The starting design is a nanobody that lies across a helical face of its target, Complexin-2 from Bacillota, with its CDR3 reaching a neighboring loop. All structures and outcomes here are predictions from a structural model, plausible but untested by experiment.

Target sequence: MFYTMEEAAVLGGFLELYLDRDSVDPAVRERHRKFRQGLMRGALERADYEWAAATLGFLRPQWWPEHEDHRALENALLKTRTLASKKE

Starting nanobody: QVQLVESGGGLVQAGGSLRLSCVVSGSISSTYRMGWYRQAPGKQRELVAAIYSSGFTLYVDSVKGRFTISKDNAKKTVYLQMNSLKPEDTADYFCNLKTFSRPPRSVWGQGTQVTVSS

Residues are numbered sequentially along each chain, not by an antibody scheme. In the binder's CDR2, Tyr52, Phe56 and Leu58 cover a largely nonpolar patch of the target helices, while Ser53 and Ser54 hydrogen-bond to target Glu16. Framework Tyr37 and Leu47 meet target Glu6 and Met5, respectively. In CDR3, Phe100 rests on target Gly13 and Leu17, and Lys98 pairs with the acidic loop residues Glu68 and Asp69. This design is the first reference, the best design so far, from which each mutant is made and against which it is judged.

The first mutant changes leucine 58 to phenylalanine and tyrosine 59 to phenylalanine, and predicted binding is greatly reduced. Leu58 nestles among target Met5, Ala8, Ala9, Leu39 and Met40, whereas Tyr59 only grazes the target. The mutant has no reliable modelled position, so its new contacts are unknown. A rigid ring may fit the leucine's site poorly, but the two substitutions cannot be judged separately.

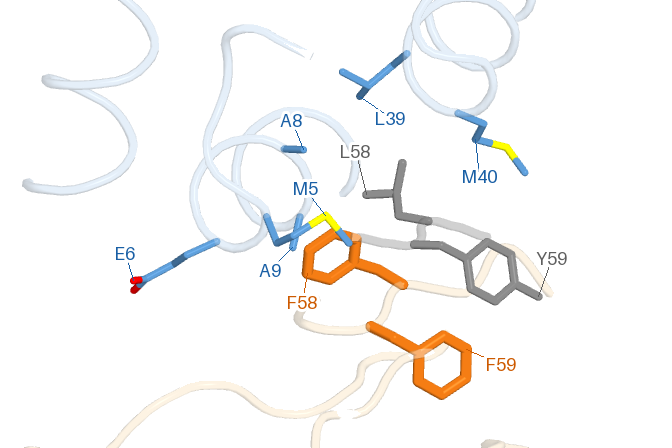
Leucine 58 and tyrosine 59 to phenylalanine near target Met5, Ala8 and Leu39, with old side chains gray, new ones orange and target residues blue. In every panel, a dashed line is a polar contact in that particular model; the text follows the consensus of the predictions, so the two can differ.

Changing lysine 98 to tyrosine in CDR3 is computed to be highly unfavorable. The lysine forms salt bridges with target Glu68 and Asp69, which a neutral ring cannot do. No dependable complex emerges, suggesting that this acidic loop needs a positive partner.

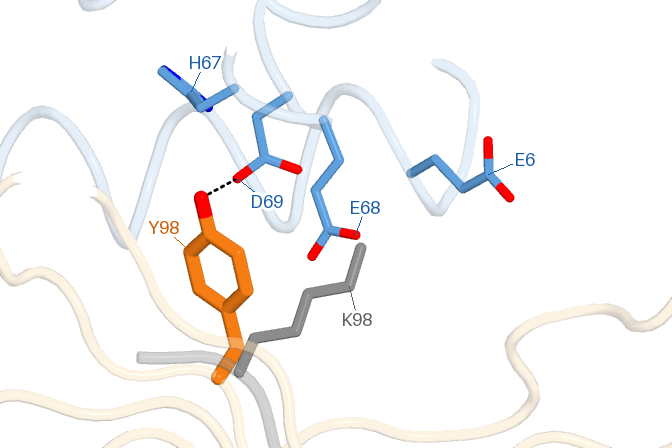
Lysine 98 to tyrosine beside target Glu68 and Asp69.

A mutant with tyrosine 59 to aspartate and arginine 102 to methionine is predicted to bind far more weakly. Tyr59 is peripheral, while Arg102 in CDR3 lies against target Trp64. The new arrangement is uncertain, but both substitutions make the binder more negative, which may suit this acidic surface poorly.

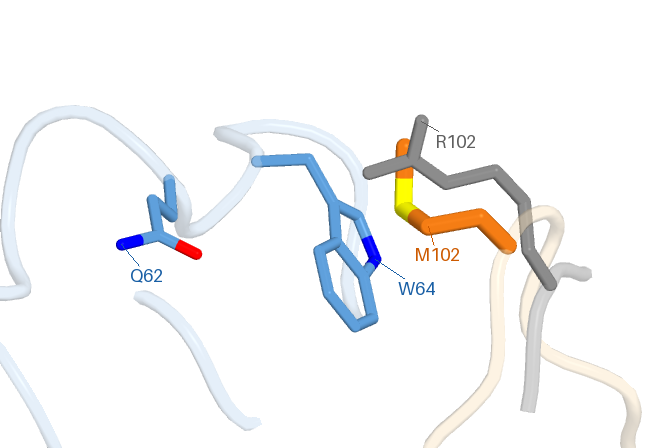
Arginine 102 to methionine near target Gln62 and Trp64.

With alanine 50 to methionine and serine 54 to isoleucine, both in CDR2, predicted binding is sharply reduced. Ala50 just brushes target Met5, and Ser54 hydrogen-bonds to target Glu16 and Arg36. The model cannot place this mutant with confidence. Either added bulk at position 50 or a purely nonpolar side chain among charged neighbors could be responsible.

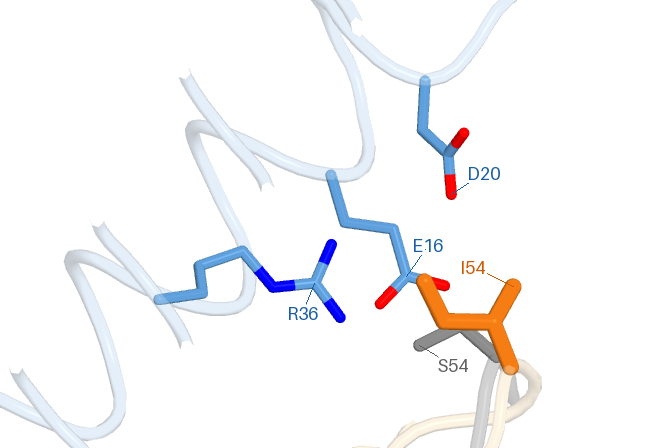
Serine 54 to isoleucine, overlaid on the reference pose, near target Glu16, Asp20 and Arg36.

Pairing serine 54 to phenylalanine with threonine 57 to isoleucine is computed to be strongly unfavorable. Thr57 hardly reaches target Met40, while position 54 again loses the hydroxyl that serves target Glu16 and Arg36. The new contacts are unresolved, but this mutant and the previous one hint that position 54 needs a polar group.

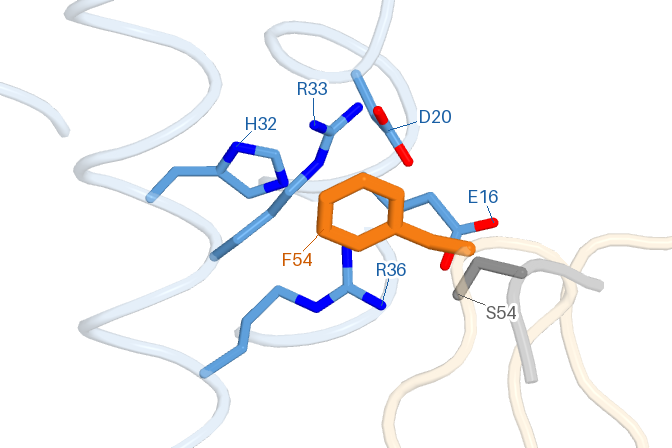
Serine 54 to phenylalanine, overlaid on the reference pose, near target Glu16, Asp20 and Arg36.

Changing serine 53 to glutamate leaves predicted binding essentially unchanged. The serine's hydrogen bond to target Glu16 disappears, the glutamate finds no lasting partner, and binder Thr31 also loses touch with Glu16. These contacts appear dispensable, and the starting design remains the reference.

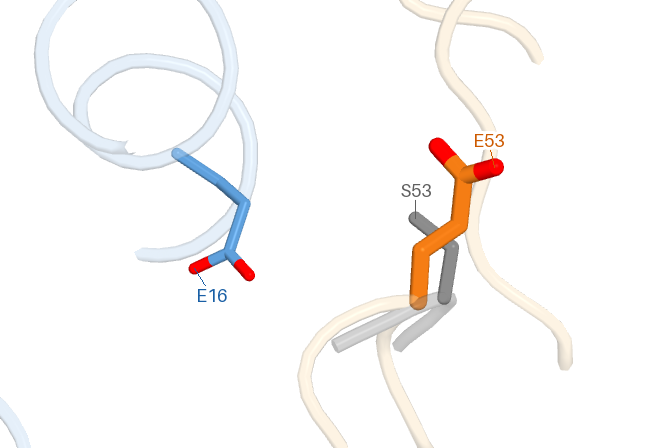
Serine 53 to glutamate beside target Glu16.

The mutant carrying tyrosine 52 to glutamate and serine 101 to alanine is predicted to bind much more weakly. Tyr52 covers target Ala9, Gly12 and Gly13 and hydrogen-bonds to the Ala9 backbone, whereas Ser101 in CDR3 only skims target Trp64. No trustworthy structure results, but burying a carboxylate against that uncharged stretch of helix would probably be costly.

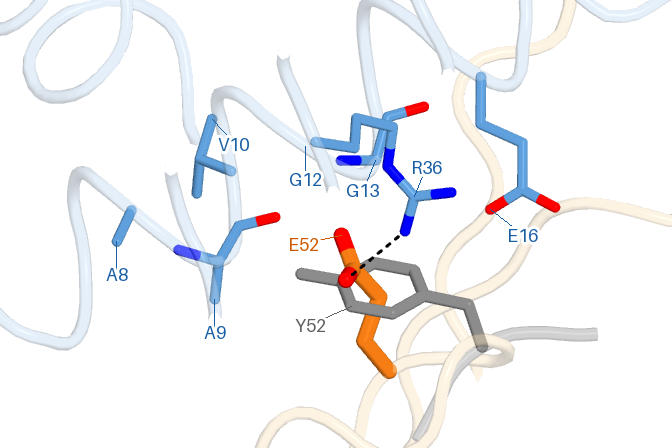
Tyrosine 52 to glutamate near target Ala9, Gly12 and Gly13.

For arginine 33 to tyrosine with tyrosine 52 to asparagine, predicted binding is greatly reduced. Binder Arg33, in CDR1, makes only glancing contact with target Glu6 and Ala9, and the mutant's placement is uncertain. A small, polar asparagine may cover the helix poorly, and losing a positive charge near Glu6 may also matter.

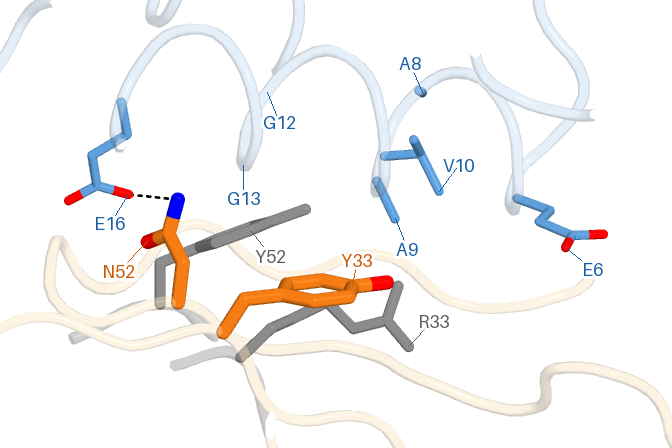
Tyrosine 52 to asparagine and arginine 33 to tyrosine near target Glu6, Ala9 and Gly12.

The substitution of serine 101 to threonine is computed to be about neutral. The serine's faint touch on target Trp64 gives way to no persistent contact, while binder Phe56 picks up target Gln37. Position 101 seems to contribute little, and the substitution is not kept.

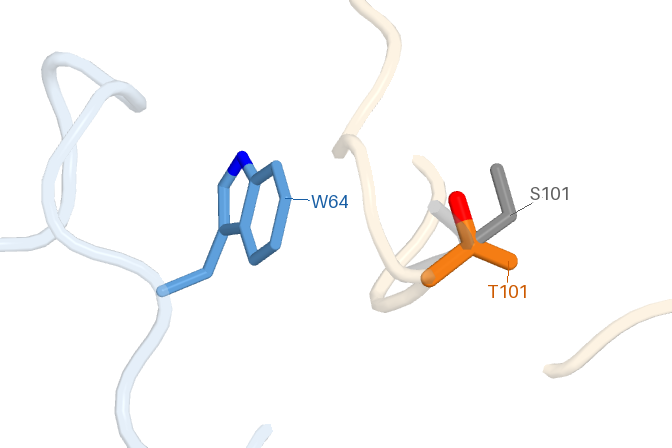
Serine 101 to threonine near target Trp64.

When phenylalanine 56 to leucine is combined with arginine 102 to lysine, predicted binding is reduced. Phe56 leans on target Arg36 and Met40, and Arg102 on target Trp64. Both substitutions keep the general chemistry but remove a flat group, which may loosen the packing. Without a reliable modelled complex, the cause remains open.

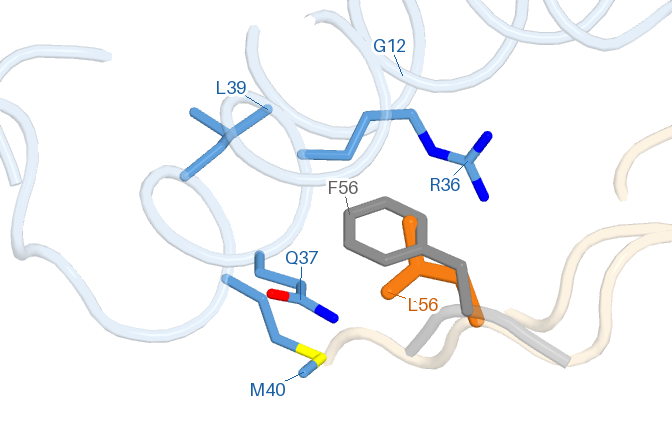
Phenylalanine 56 to leucine near target Arg36, Leu39 and Met40.

Leucine 58 to valine together with arginine 102 to tyrosine is computed to be very unfavorable. The model settles on no clear arrangement. Valine may be too short for the patch around target Met5 and Leu39, and tyrosine removes the charge beside target Trp64. Leucine may be well sized for position 58, although neither of its replacements is tested alone.

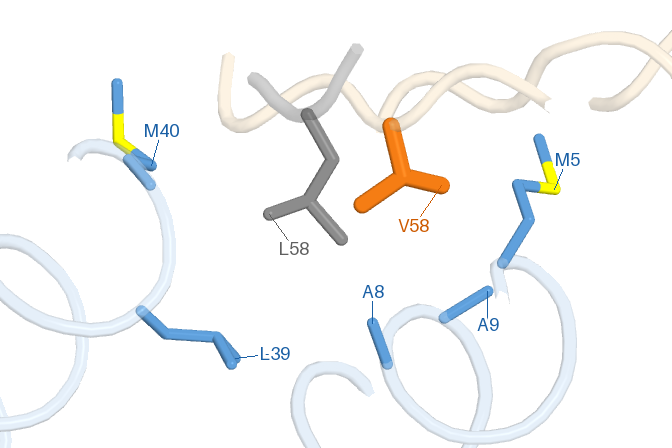
Leucine 58 to valine among target Met5, Ala8, Ala9, Leu39 and Met40.

With phenylalanine 56 to histidine and phenylalanine 100 to tyrosine, the nanobody is predicted to bind far more weakly. Phe56 contacts target Arg36 and Met40, and Phe100 contacts target Gly13 and Leu17. Both replacements bring polar atoms to these packing sites, a plausible penalty, though where the new rings sit is unknown.

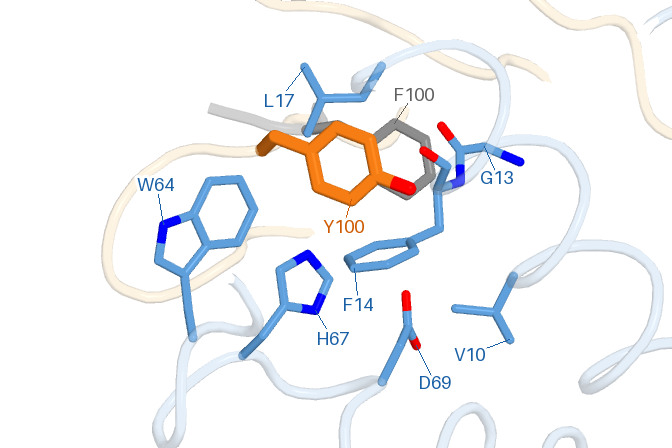
Phenylalanine 100 to tyrosine, overlaid on the reference pose, near target Gly13, Phe14 and Leu17.

Changing serine 106 to asparagine in CDR3 improves predicted binding. The serine hydrogen-bonds to target Glu68, and the asparagine keeps that bond while also resting against the glutamate. The larger amide apparently adds contact without sacrificing the polar interaction. This mutant becomes the reference.

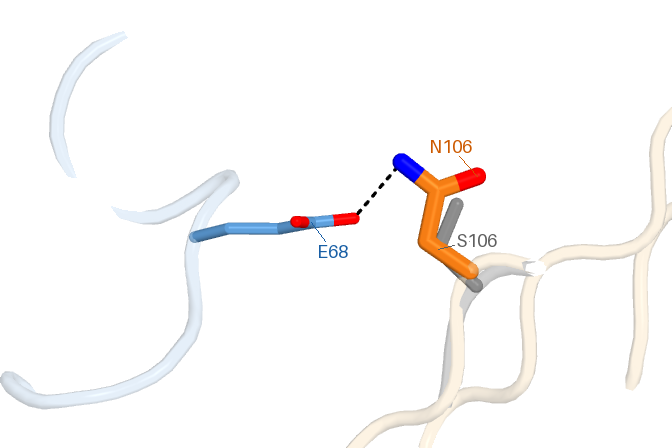
Serine 106 to asparagine beside target Glu68.

Alanine 50 to phenylalanine is computed to be unfavorable. Where the alanine scarcely reaches target Met5, the ring presses on both Met5 and Ala9, and binder Ser54 gains packing against target Glu16. However, binder Leu58 loses its contact with Met5. The ring seems to displace a useful neighbor, so new contacts need not mean a better interface.

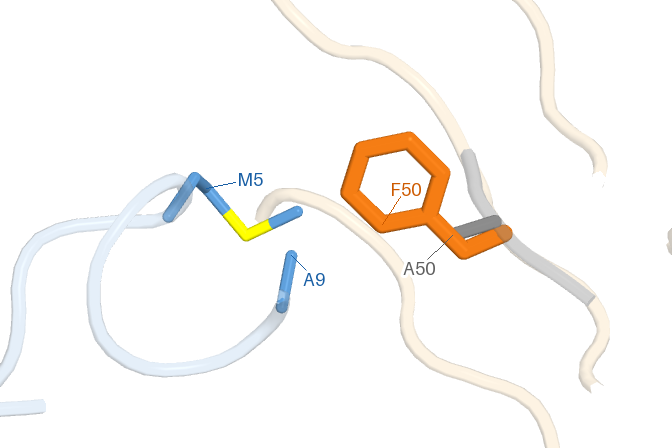
Alanine 50 to phenylalanine near target Met5 and Ala9.

The mutant with tyrosine 52 to leucine and lysine 98 to arginine is predicted to bind more tightly. Leu52 gives up the tyrosine's hydrogen bond to target Ala9 and sits against Gly12 and Glu16, while Arg98 retains the reference's salt bridge to target Asp69. Binder Arg33 now forms salt bridges with target Glu6 and Asp69, and binder Leu47 reaches Glu6. In exchange, Ser53 loses its bond to target Glu16, and Leu58 leaves target Leu39 and Met40. The new charge pairs may outweigh these losses, though neither substitution can be credited alone. Both join Asn106 in the reference.

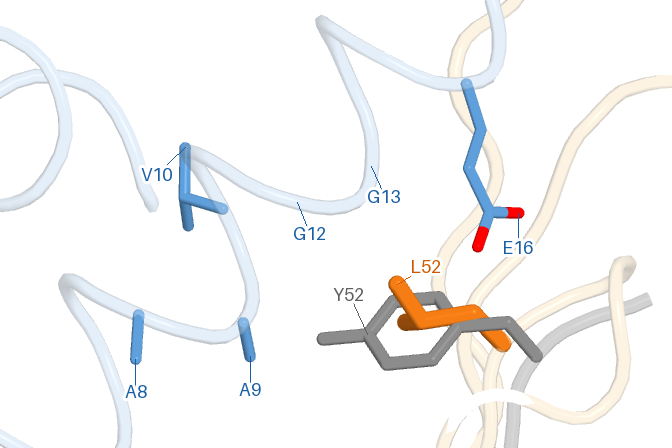
Tyrosine 52 to leucine near target Ala9, Gly12 and Glu16.

Combining leucine 52 to methionine with phenylalanine 56 to glycine greatly reduces predicted binding. Position 52 shifts from target Gly12 and Glu16 to Ala9 and Met40, and glycine keeps none of the ring's contacts with target Arg36, Leu39 and Met40. Binder Ser53 regains Glu16 and Leu58 regains Met40, but framework Tyr37 and Val60 lose their packing on target Glu6 and Met5. Emptying position 56 plausibly leaves a gap that its neighbors fill poorly.

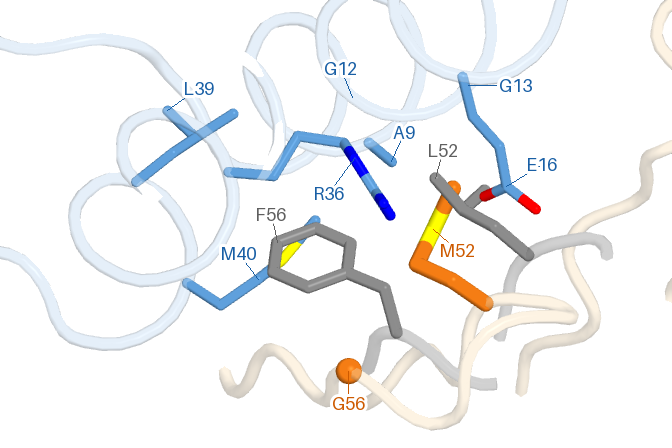
Leucine 52 to methionine and phenylalanine 56 to glycine near target Gly12, Arg36 and Met40.

Arginine 98 to tyrosine is computed to be highly unfavorable. Tyrosine cannot keep the salt bridge to target Asp69, and no convincing complex is found. This single substitution echoes the earlier one from lysine, supporting the inference that position 98 needs a positive charge.

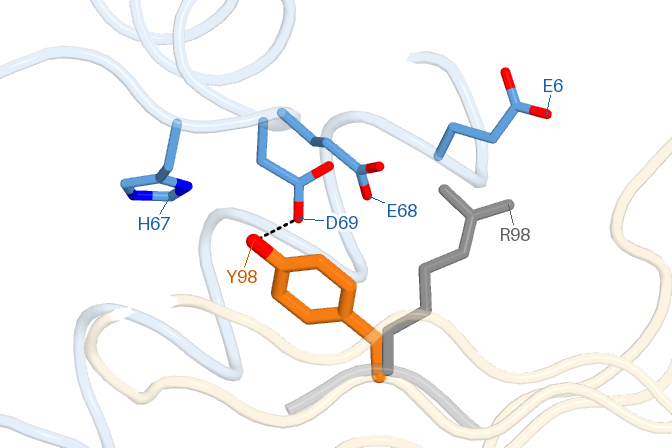
Arginine 98 to tyrosine beside target Glu68 and Asp69.

With serine 54 to lysine and phenylalanine 56 to valine, predicted binding is improved. Lys54 loses the serine's side-chain bond to target Glu16 but keeps the backbone one, lies along Glu16 and Asp20, and forms a salt bridge with Asp20. Val56 still touches target Arg36 and Met40, while contact with Leu39 passes to binder Leu58. The backbone of binder Ser53 also bonds to Glu16. Unlike isoleucine or phenylalanine, lysine offers these acidic residues a complementary charge, which may explain the gain, although valine's share is unknown. Both substitutions enter the reference.

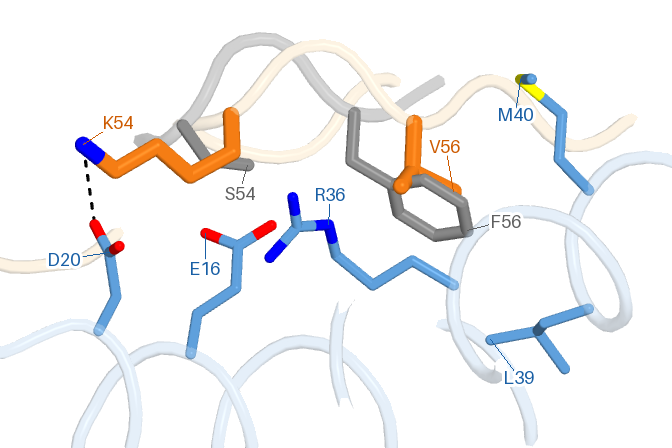
Serine 54 to lysine and phenylalanine 56 to valine near target Glu16, Asp20, Arg36 and Met40.

A mutant with arginine 33 to lysine and arginine 102 to tyrosine is predicted to bind much more weakly. In the reference, binder Arg33 bridges target Glu6 and Asp69 and rests on Ala9, while Arg102 hydrogen-bonds to the backbone of target Gln62. The mutant's contacts cannot be assigned. Lysine may not span both carboxylates as arginine's broad guanidinium group does, but the loss of Arg102 could matter as much.

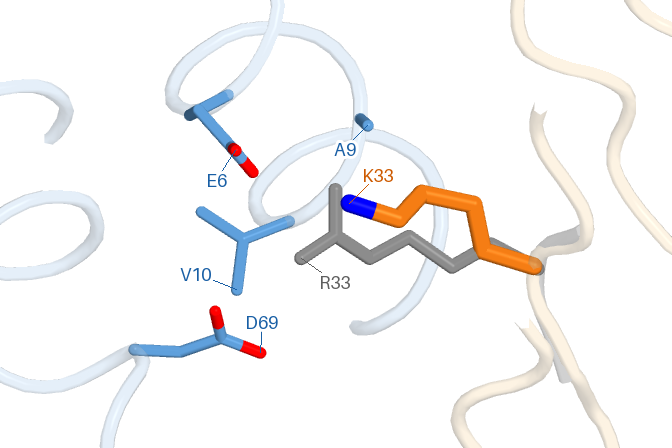
Arginine 33 to lysine, overlaid on the reference pose, near target Glu6, Ala9 and Asp69.

The best design overall carries tyrosine 52 to leucine, serine 54 to lysine, phenylalanine 56 to valine, lysine 98 to arginine and serine 106 to asparagine. It is predicted to bind far more tightly than the starting design, and its interface is modelled with confidence.

Final nanobody: QVQLVESGGGLVQAGGSLRLSCVVSGSISSTYRMGWYRQAPGKQRELVAAILSKGVTLYVDSVKGRFTISKDNAKKTVYLQMNSLKPEDTADYFCNLRTFSRPPRNVWGQGTQVTVSS

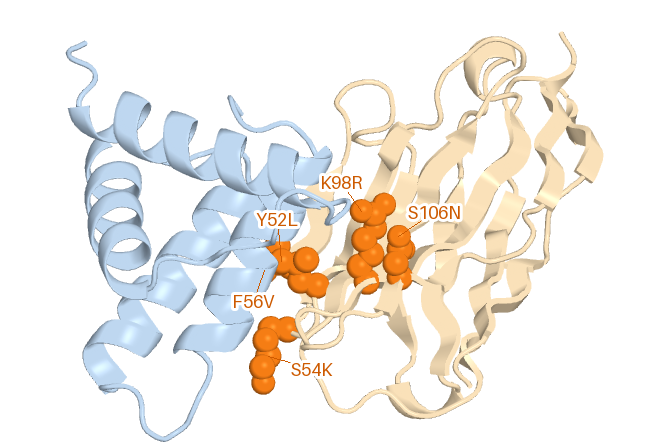
The whole final complex, with the target pale blue, the binder pale orange and the side chains that differ from the start as orange spheres.

Against this target, the predictions favor a nonpolar center flanked by positive charges. Binder Arg33 and Arg98 serve the acidic site formed by target Glu6 and Asp69, and Lys54 reaches target Asp20. Hydrogen-bonding side chains, Tyr37 and Asn106, suit target Glu6 and Glu68. Moderately sized aliphatic residues, Leu47, Leu52, Val56 and Leu58, cover the helices around target Met5, Gly12 and Met40. In CDR3, Phe100 lies on target Val10, Gly13 and Phe14, and Pro104 on Trp63, Trp64 and His67. Positions 53 and 101 each tolerate the one substitution tried alone.

The clearest things to avoid are trading the positive charge at position 98 for a neutral ring and crowding position 50. Paired substitutions argue, less conclusively, against polar or acidic replacements such as asparagine and glutamate at 52, purely nonpolar side chains at 54, glycine at 56, resizing Leu58, and replacing Arg33 or Arg102.